# Mutating a minibinder against an AraC effector-binding domain

The target is an AraC effector-binding domain-containing protein from *Jiulongibacter sediminis*.

Target sequence: MQNPRIENISPKKLVGMMMPMSFQNHNPGPLWSKFMPLRNTIQHRIDHRFVSLQRSPEGLLMSEYTPSTIFEKWALVEVSAFENIPEGMKSFELTEGYYAVFRHVGNTPQGFMKSIGYILNEWLPSSGFHLDNRPHFEVLDEKYDRLNPASEEDIWIPIKK

Starting binder: MKKVKKFLKKLPKTGNPKEAVKIFFAELKKVKKRAEKDEEAKEELELLEKSFLAIILGIRPSF

Predicted starting complex, target first:
């Protein structure tokens, strides 16, 4: 895996859909199947990228997690303004801050787990940064293709000094 | 700490995300029990909690 770039982002506005999921029943297919046909109803979309975002339950310690713990999965696109949000969709505000951004290649769950494992257990401990308590997410651009072993995407890891 | 780092490196090799989740939580339960009485196990527990739960939460979209 290549070395990351470090990004300091301004606040971002996003619109999309959320479904609750658990670790043992993690299945984002229904979320994306519902979202994708409606993506063109979103006003003020700034580009063609998608954001896949995960948000932990507020106030639940990681020590309390079980396979049945419910977390939020979001399918989102970035917008310049929140206007006329489609029925069944919600706004999401991503706060400013630093991220380590890693280019991931592959279309398999095993490859993704390997990349995340490298990031968190090998790169991050020696990086001089710490995980920050903000959502992590993936950014999907034109090179994303779930059926192609050469698929590419960005993994965004929230970091702090 | 060596044991937990080795465990985390082997976990993606299962090839099955659902099985990997099951194996991870089984290991977490074992380390939690040891950490009730063992300071080294408390550090191992912290590593497990911070490291792999983020991996599980980052599982890719299916479109």
């Amino acid at each position: 895996m290549q070395n990351p770039r470090i990004e300091n982002i301004s606040p971002k506005k996003l619109v999309g859909m959320m479904m609750p999921m658990s670790f043992q029943n993690h299945n984002p297919g229904p979320l994306w199947s519902k979202f994708m046909p409606l993506r063109n109803t979103i006003q003020h979309r700034i580009d063609h990228r998608f954001v896949s975002l995960q948000r932990s339950p507020e106030g639940l310690l990681m020590s309390e997690y079980t396979p049945s713990t419910i977390f939020e999965k979001w399918a989102l696109v970035e917008v310049s303004a929140f206007e006329n949000i489609p029925e069944g969709m919600k706004s999401f505000e991503l706060t400013e801050g630093y991220y380590a951004v890693f280019r991931h290649v592959g279309n398999t769950p095993q490859g993704f787990m390997k990349s995340i494992g490298y990031i968190l257990n090998e790169w991050l401990p020696s990086s001089g940064f710490h995980l920050d308590n903000r959502p992590h997410f993936e950014v999907l651009d034109e090179k994303y293709d779930r059926l192609n072993p050469a698929s590419e995407e960005d993994i965004w890891i929230p970091i702090k000094k | 700490m060596k044991k937990v780092k080795k465990f985390l490196k082997k976990l993606p090799k299962t090839g099955n995300p659902k099985e990997a989740v099951k194996i991870f939580f089984a290991e977490l339960k074992k380390v939690k029990k040891r950490a009730e009485k063992d300071e080294e196990a408390k550090e191992e527990l912290e590593l497990l909690e911070k490291s792999f739960l983020a991996i599980i939460l980052g599982i890719r979209p299916s479109f």

The 63-residue binder has three helices and a C-terminal tail. Helix 1 lies against target M113, K114 and N121, and helix 2 against target F23 and Y65 to P67. Helix 3 touches both regions, while the tail reaches target W32 and Y144.

All structures and outcomes here are computational predictions, not measurements. Each step mutates the template, the best design so far. Residues belong to the binder unless marked as the target's.

## Step 1: R60->H

R60->H is predicted to destabilize the complex. In the tail, R60 packs against target N107 and F112 and forms a salt bridge with target E153. Histidine is shorter and mostly uncharged, so it probably cannot replace that bridge, though the mutant has no reliable pose to inspect.

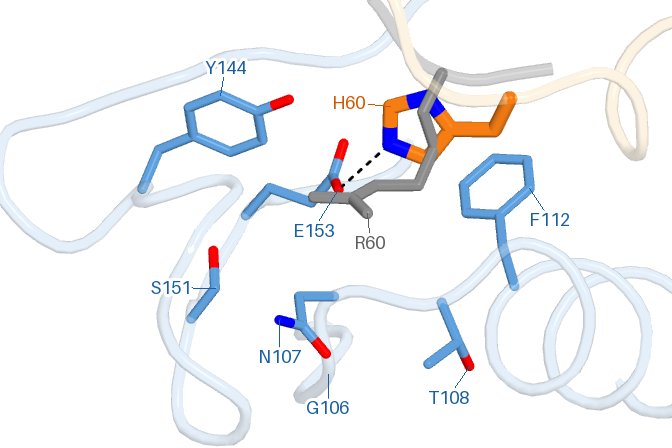
R60->H near target N107, F112 and E153, with the old side chain gray, the new one orange and target residues blue. Only one of the repeated predictions is pictured each time, with dashes for its possible hydrogen bonds; the text follows the consensus of the predictions, so the two can differ.

## Step 2: S51->N

S51->N, in helix 3, is predicted to stabilize the complex greatly and gives the new template. Both side chains hydrogen-bond to target N121, but the longer amide may allow better seating: L11 now meets target M113, I55 target F23, and I56 target Q54.

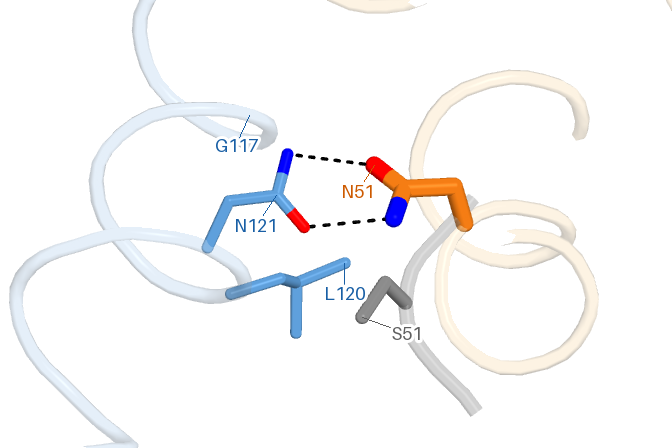
S51->N beside target G117, L120 and N121.

## Step 3: N16->S, E49->R, S62->H

Together, N16->S, E49->R and S62->H are predicted to be harmful. Loop position 16 only grazes target Q110 either way. In helix 3, R49 loses the glutamate's contact with target M62. In the tail, H62 trades a backbone hydrogen bond to target R146 for packing on target P28 and G29. Either loss could contribute.

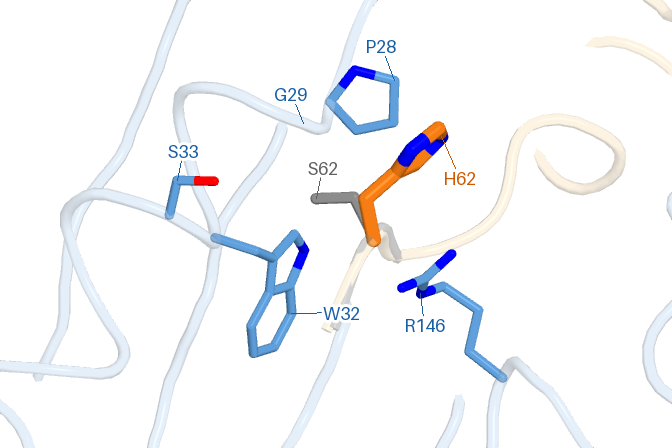
S62->H near target P28, G29 and R146.

## Step 4: F52->L, I59->V

The pair F52->L and I59->V is predicted to destabilize the complex. Both side chains shrink. L52, in helix 3, no longer reaches target M62, while V59, in the tail, loses target F71 and K73, including a backbone hydrogen bond. Their separate effects are unknown.

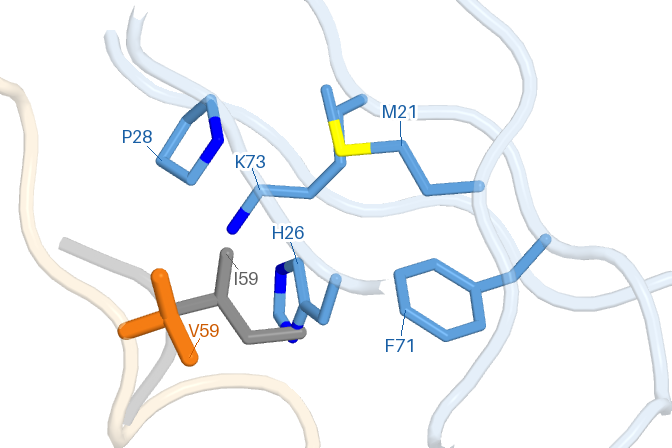
I59->V among target H26, P28, F71 and K73.

## Step 5: A54->W

A54->W is predicted to be very harmful. The helix 3 alanine rests on target I116, and tryptophan also reaches target M113 and L120. However, L11 leaves target M113 and I56 loses its backbone hydrogen bond to target K73, suggesting that the bulky ring shifts the binder.

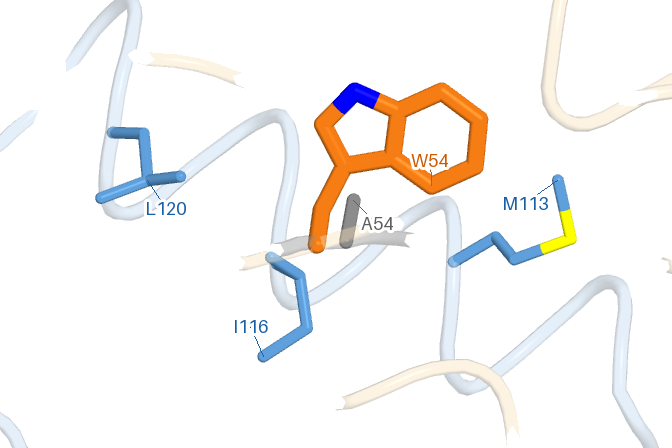
A54->W against target M113, I116 and L120.

## Step 6: P12->S, F25->Y, L57->Q

Combining P12->S, F25->Y and L57->Q is predicted to destabilize the complex severely, leaving no trustworthy pose. In the template, P12 packs on target M113 and K114, F25 on target F23, T66 and P67, and L57 on target Q54, I116 and H136. Each mutation makes a nonpolar contact more polar, a plausible shared cause.

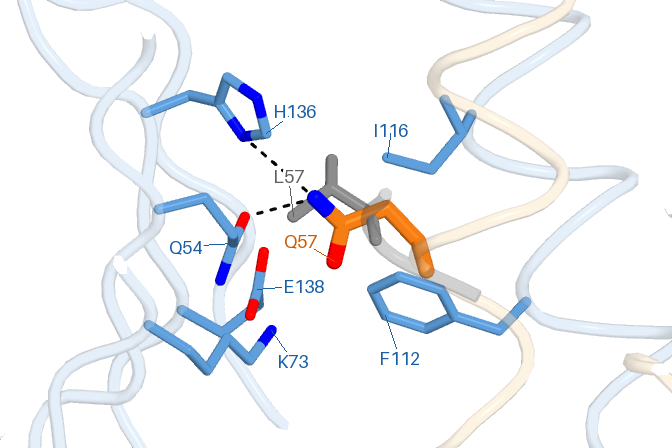
L57->Q near target Q54, I116 and H136.

## Step 7: I55->K, L57->I

I55->K with L57->I is predicted to do great harm, and the binder's placement becomes uncertain. Lysine puts a charge where isoleucine packs on target F23. At 57, branching nearer the backbone may fit poorly beside target I116 and H136. Neither explanation is tested alone.

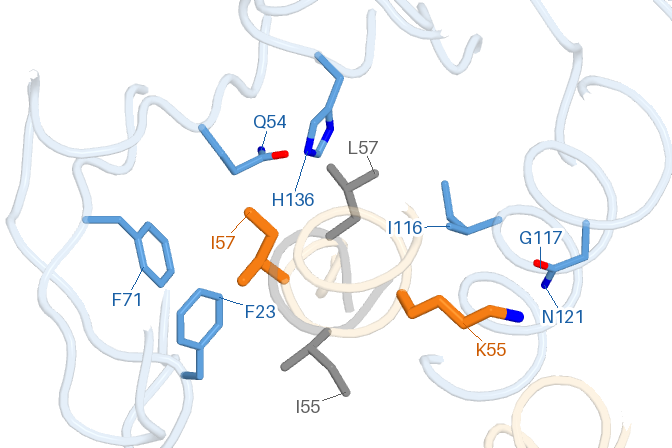
L57->I and I55->K near target F23, Q54, I116 and H136.

## Step 8: I56->M, G58->L

I56->M and G58->L are predicted to be helpful together, and both enter the template. At the end of helix 3, flexible M56 keeps target F23, Q54 and F71 and adds target S56 and H136. L58 packs on target M113, which glycine only brushes. R60 also gains a salt bridge to target E138.

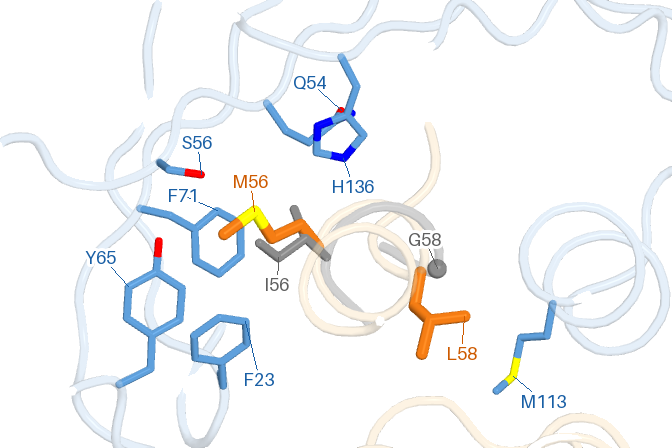
I56->M and G58->L with target F23, Q54, F71, M113 and H136.

## Step 9: N51->P, F52->Y

A large destabilization is predicted for N51->P with F52->Y. Y52 keeps the same neighbors, target F23, M62 and Y65. P51 loses the hydrogen bond to target N121, and proline tends to distort a helix, making it the likelier cause.

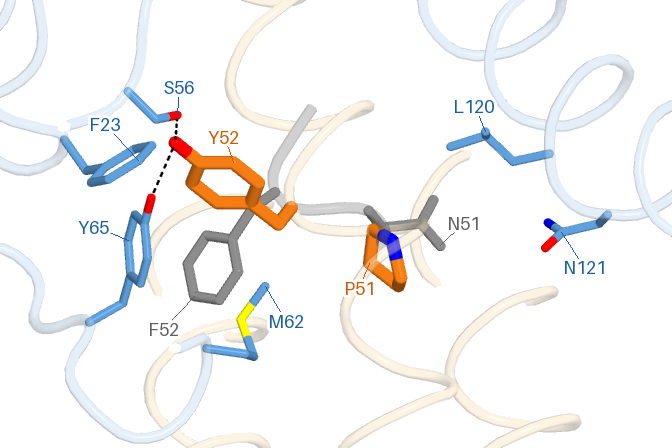
F52->Y and N51->P near target F23, M62, Y65 and N121.

## Step 10: L28->R, F52->I, L53->I

L28->R, F52->I and L53->I are jointly predicted to stabilize the complex and are carried forward. In helix 2, L28 has no consistent partner, whereas the long arginine hydrogen-bonds to the backbone of target M62 and Y65. I52 preserves the phenylalanine's contacts. I53 adds target M62 but gives up a backbone hydrogen bond to target H136.

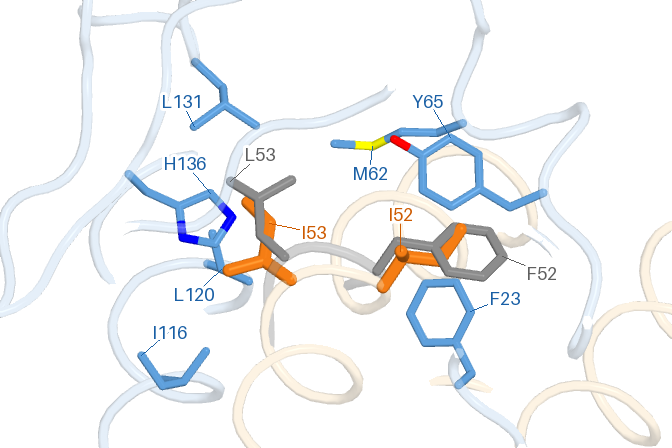
L53->I and F52->I among target F23, M62, Y65, L120 and L131.

## Step 11: I55->L, I59->P

I55->L plus I59->P is predicted to be helpful, so the template takes both. Their partners are unchanged: target F23 for 55, target H26 and P28 for 59. Proline may stiffen the tail in a useful shape, since neighboring L58 gains a backbone hydrogen bond to target H26 and packs on target P109.

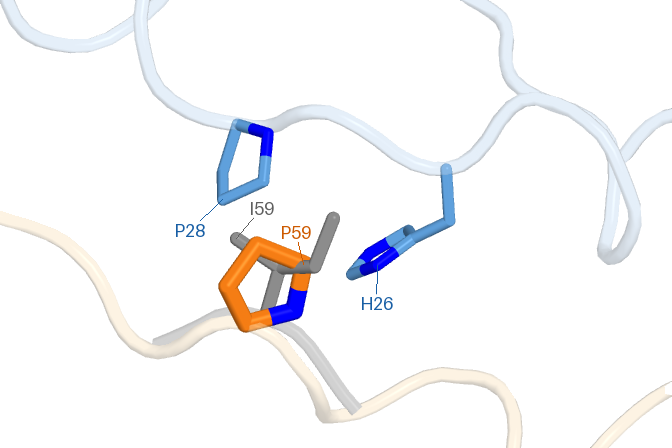
I59->P beside target H26 and P28.

## Step 12: L58->A, F63->E

L58->A with F63->E is predicted to be highly harmful. A58 loses target P109 and F112. The terminal phenylalanine nestles among target W32, M36, F50, L140 and Y144, whereas glutamate makes only glancing contacts. This hydrophobic pocket probably rejects a charge, though the trimmed leucine may also matter.

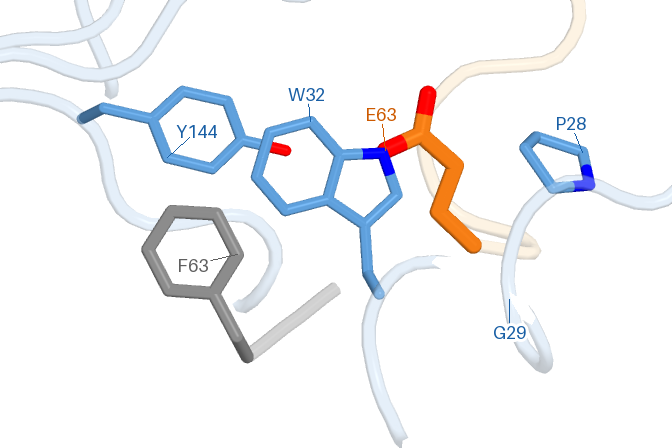
F63->E near target P28, W32 and Y144, with the old binder laid onto the new pose.

## Step 13: R28->L, M56->E, L58->G

The combination of R28->L, M56->E and L58->G is predicted to destabilize the complex. Reverting 28 removes its hydrogen bonds, and reverting 58 removes its packing. E56 gains hydrogen bonds to target S56 and H136, but placing a charge beside target F23 and F71 may offset them.

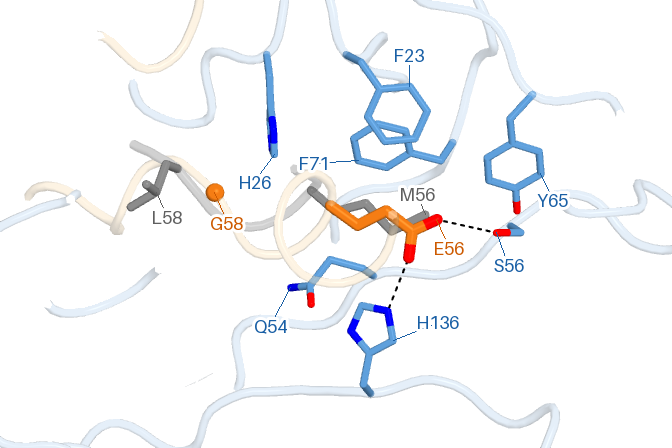
M56->E and L58->G near target F23, H26, S56, F71 and H136.

## Step 14: L8->M, N51->F

L8->M and N51->F together are predicted to be harmful. M8, in helix 1, makes fuller contact with target N121. F51 packs on target M113, I116 and G117 but cannot hydrogen-bond to target N121. As in step 9, losing that bond accompanies a poorer design.

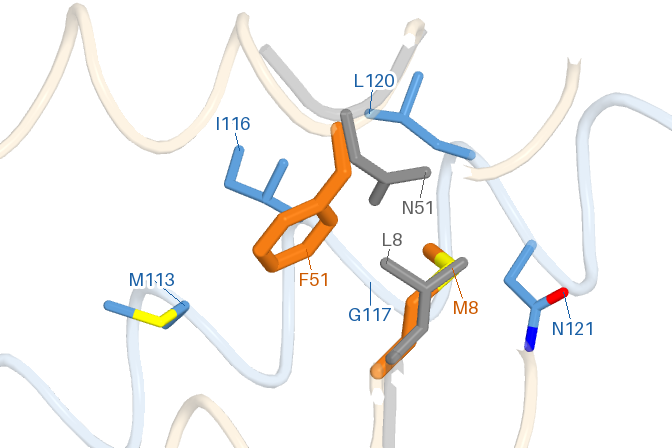
N51->F and L8->M near target M113, I116, G117 and N121.

## Step 15: L11->N

On its own, L11->N is predicted to destabilize the complex. Leucine packs on target M113, while polar asparagine only skims target K114. P12 also loses both of those residues, so the leucine appears to help hold helix 1 against the target.

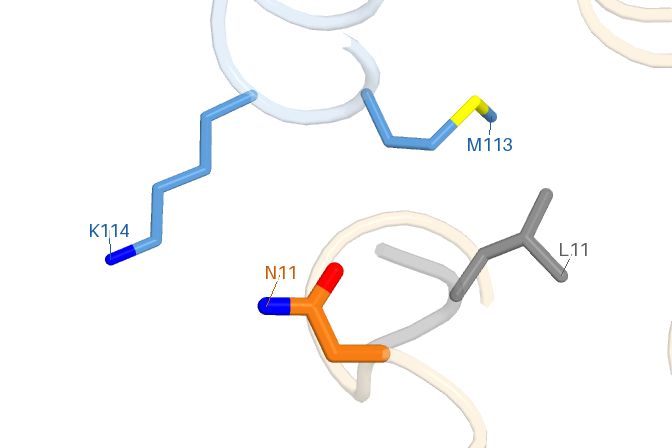
L11->N beside target M113 and K114.

## Step 16: I52->Y, L57->Y, L58->M

Harm is predicted from I52->Y, L57->Y and L58->M combined. Y52 keeps its partners, and Y57 adds hydrogen bonds to target Q54 and H136. M58, however, loses target P109 and F112. Lost packing or crowding by the rings may outweigh the new bonds, but the contacts do not settle it.

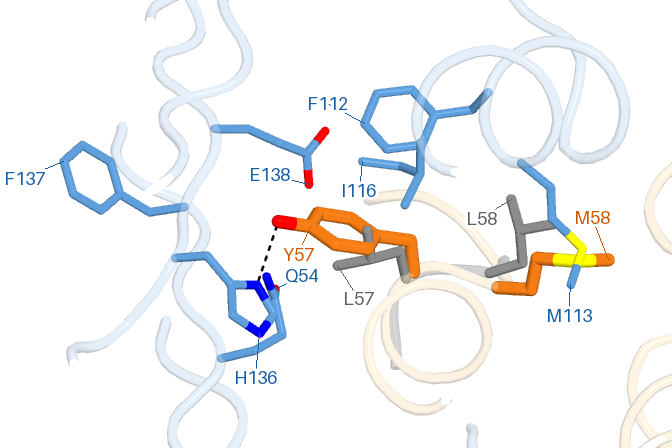
L57->Y and L58->M among target Q54, F112, M113 and H136.

## Step 17: R60->L, P61->L

R60->L with P61->L is predicted to destabilize the complex. L60 moves to target N27 and P28, without the salt bridges to target E138 and E153. L61 loses packing on target W32 and L140 and a backbone hydrogen bond to target Y144. The tail appears to rearrange.

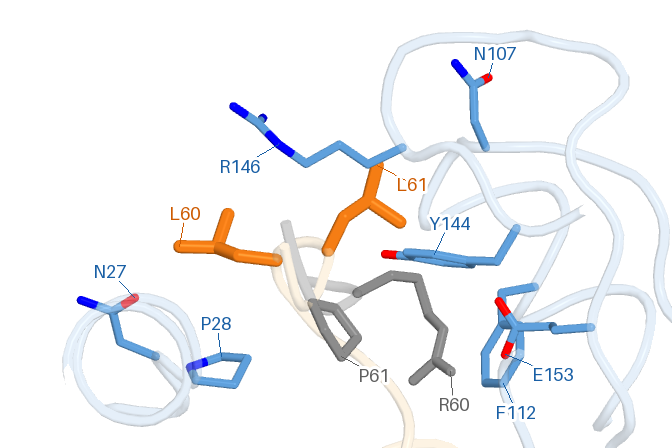
R60->L and P61->L near target N27, P28, Y144 and E153.

## The final design

The best design comes from step 11 and carries L28->R, S51->N, F52->I, L53->I, I55->L, I56->M, G58->L and I59->P. Its interface is confidently modelled, and the complex is predicted to be far more stable than the starting one.

Final binder: MKKVKKFLKKLPKTGNPKEAVKIFFAERKKVKKRAEKDEEAKEELELLEKNIIALMLLPRPSF

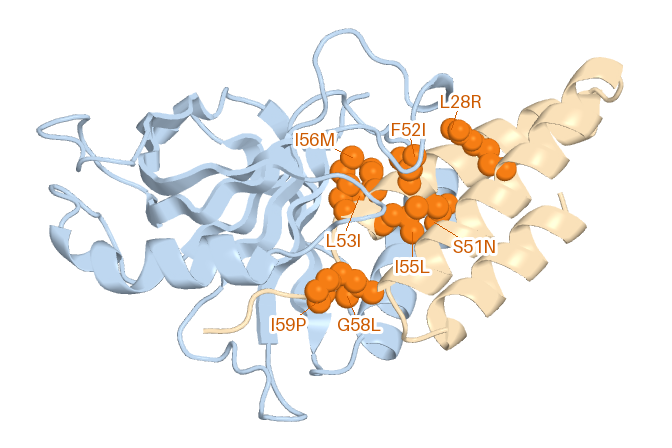
The final complex, with the target pale blue, the binder pale orange and side chains that differ from the start as orange spheres.

## What this target wants

The predictions favor an interface carried by helix 3 and the tail. Single mutations give the clearest lessons: asparagine at 51 for target N121, arginine at 60 for target E153, leucine at 11 for target M113, and a small residue at 54 against target I116.

Evidence from combined mutations is less certain. It favors nonpolar side chains at 52, 55 and 56 around target F23, and at 53 by target L120. It also supports leucines at 57 and 58 near target F112, prolines at 59 and 61, phenylalanine at 63 in the target W32 pocket, and arginine at 28 reaching the target's backbone.

The predictions argue against bulk at 54, losing the hydrogen bond at 51 or the positive charge at 60, and placing charges against hydrophobic patches. Added contacts alone do not guarantee a better design.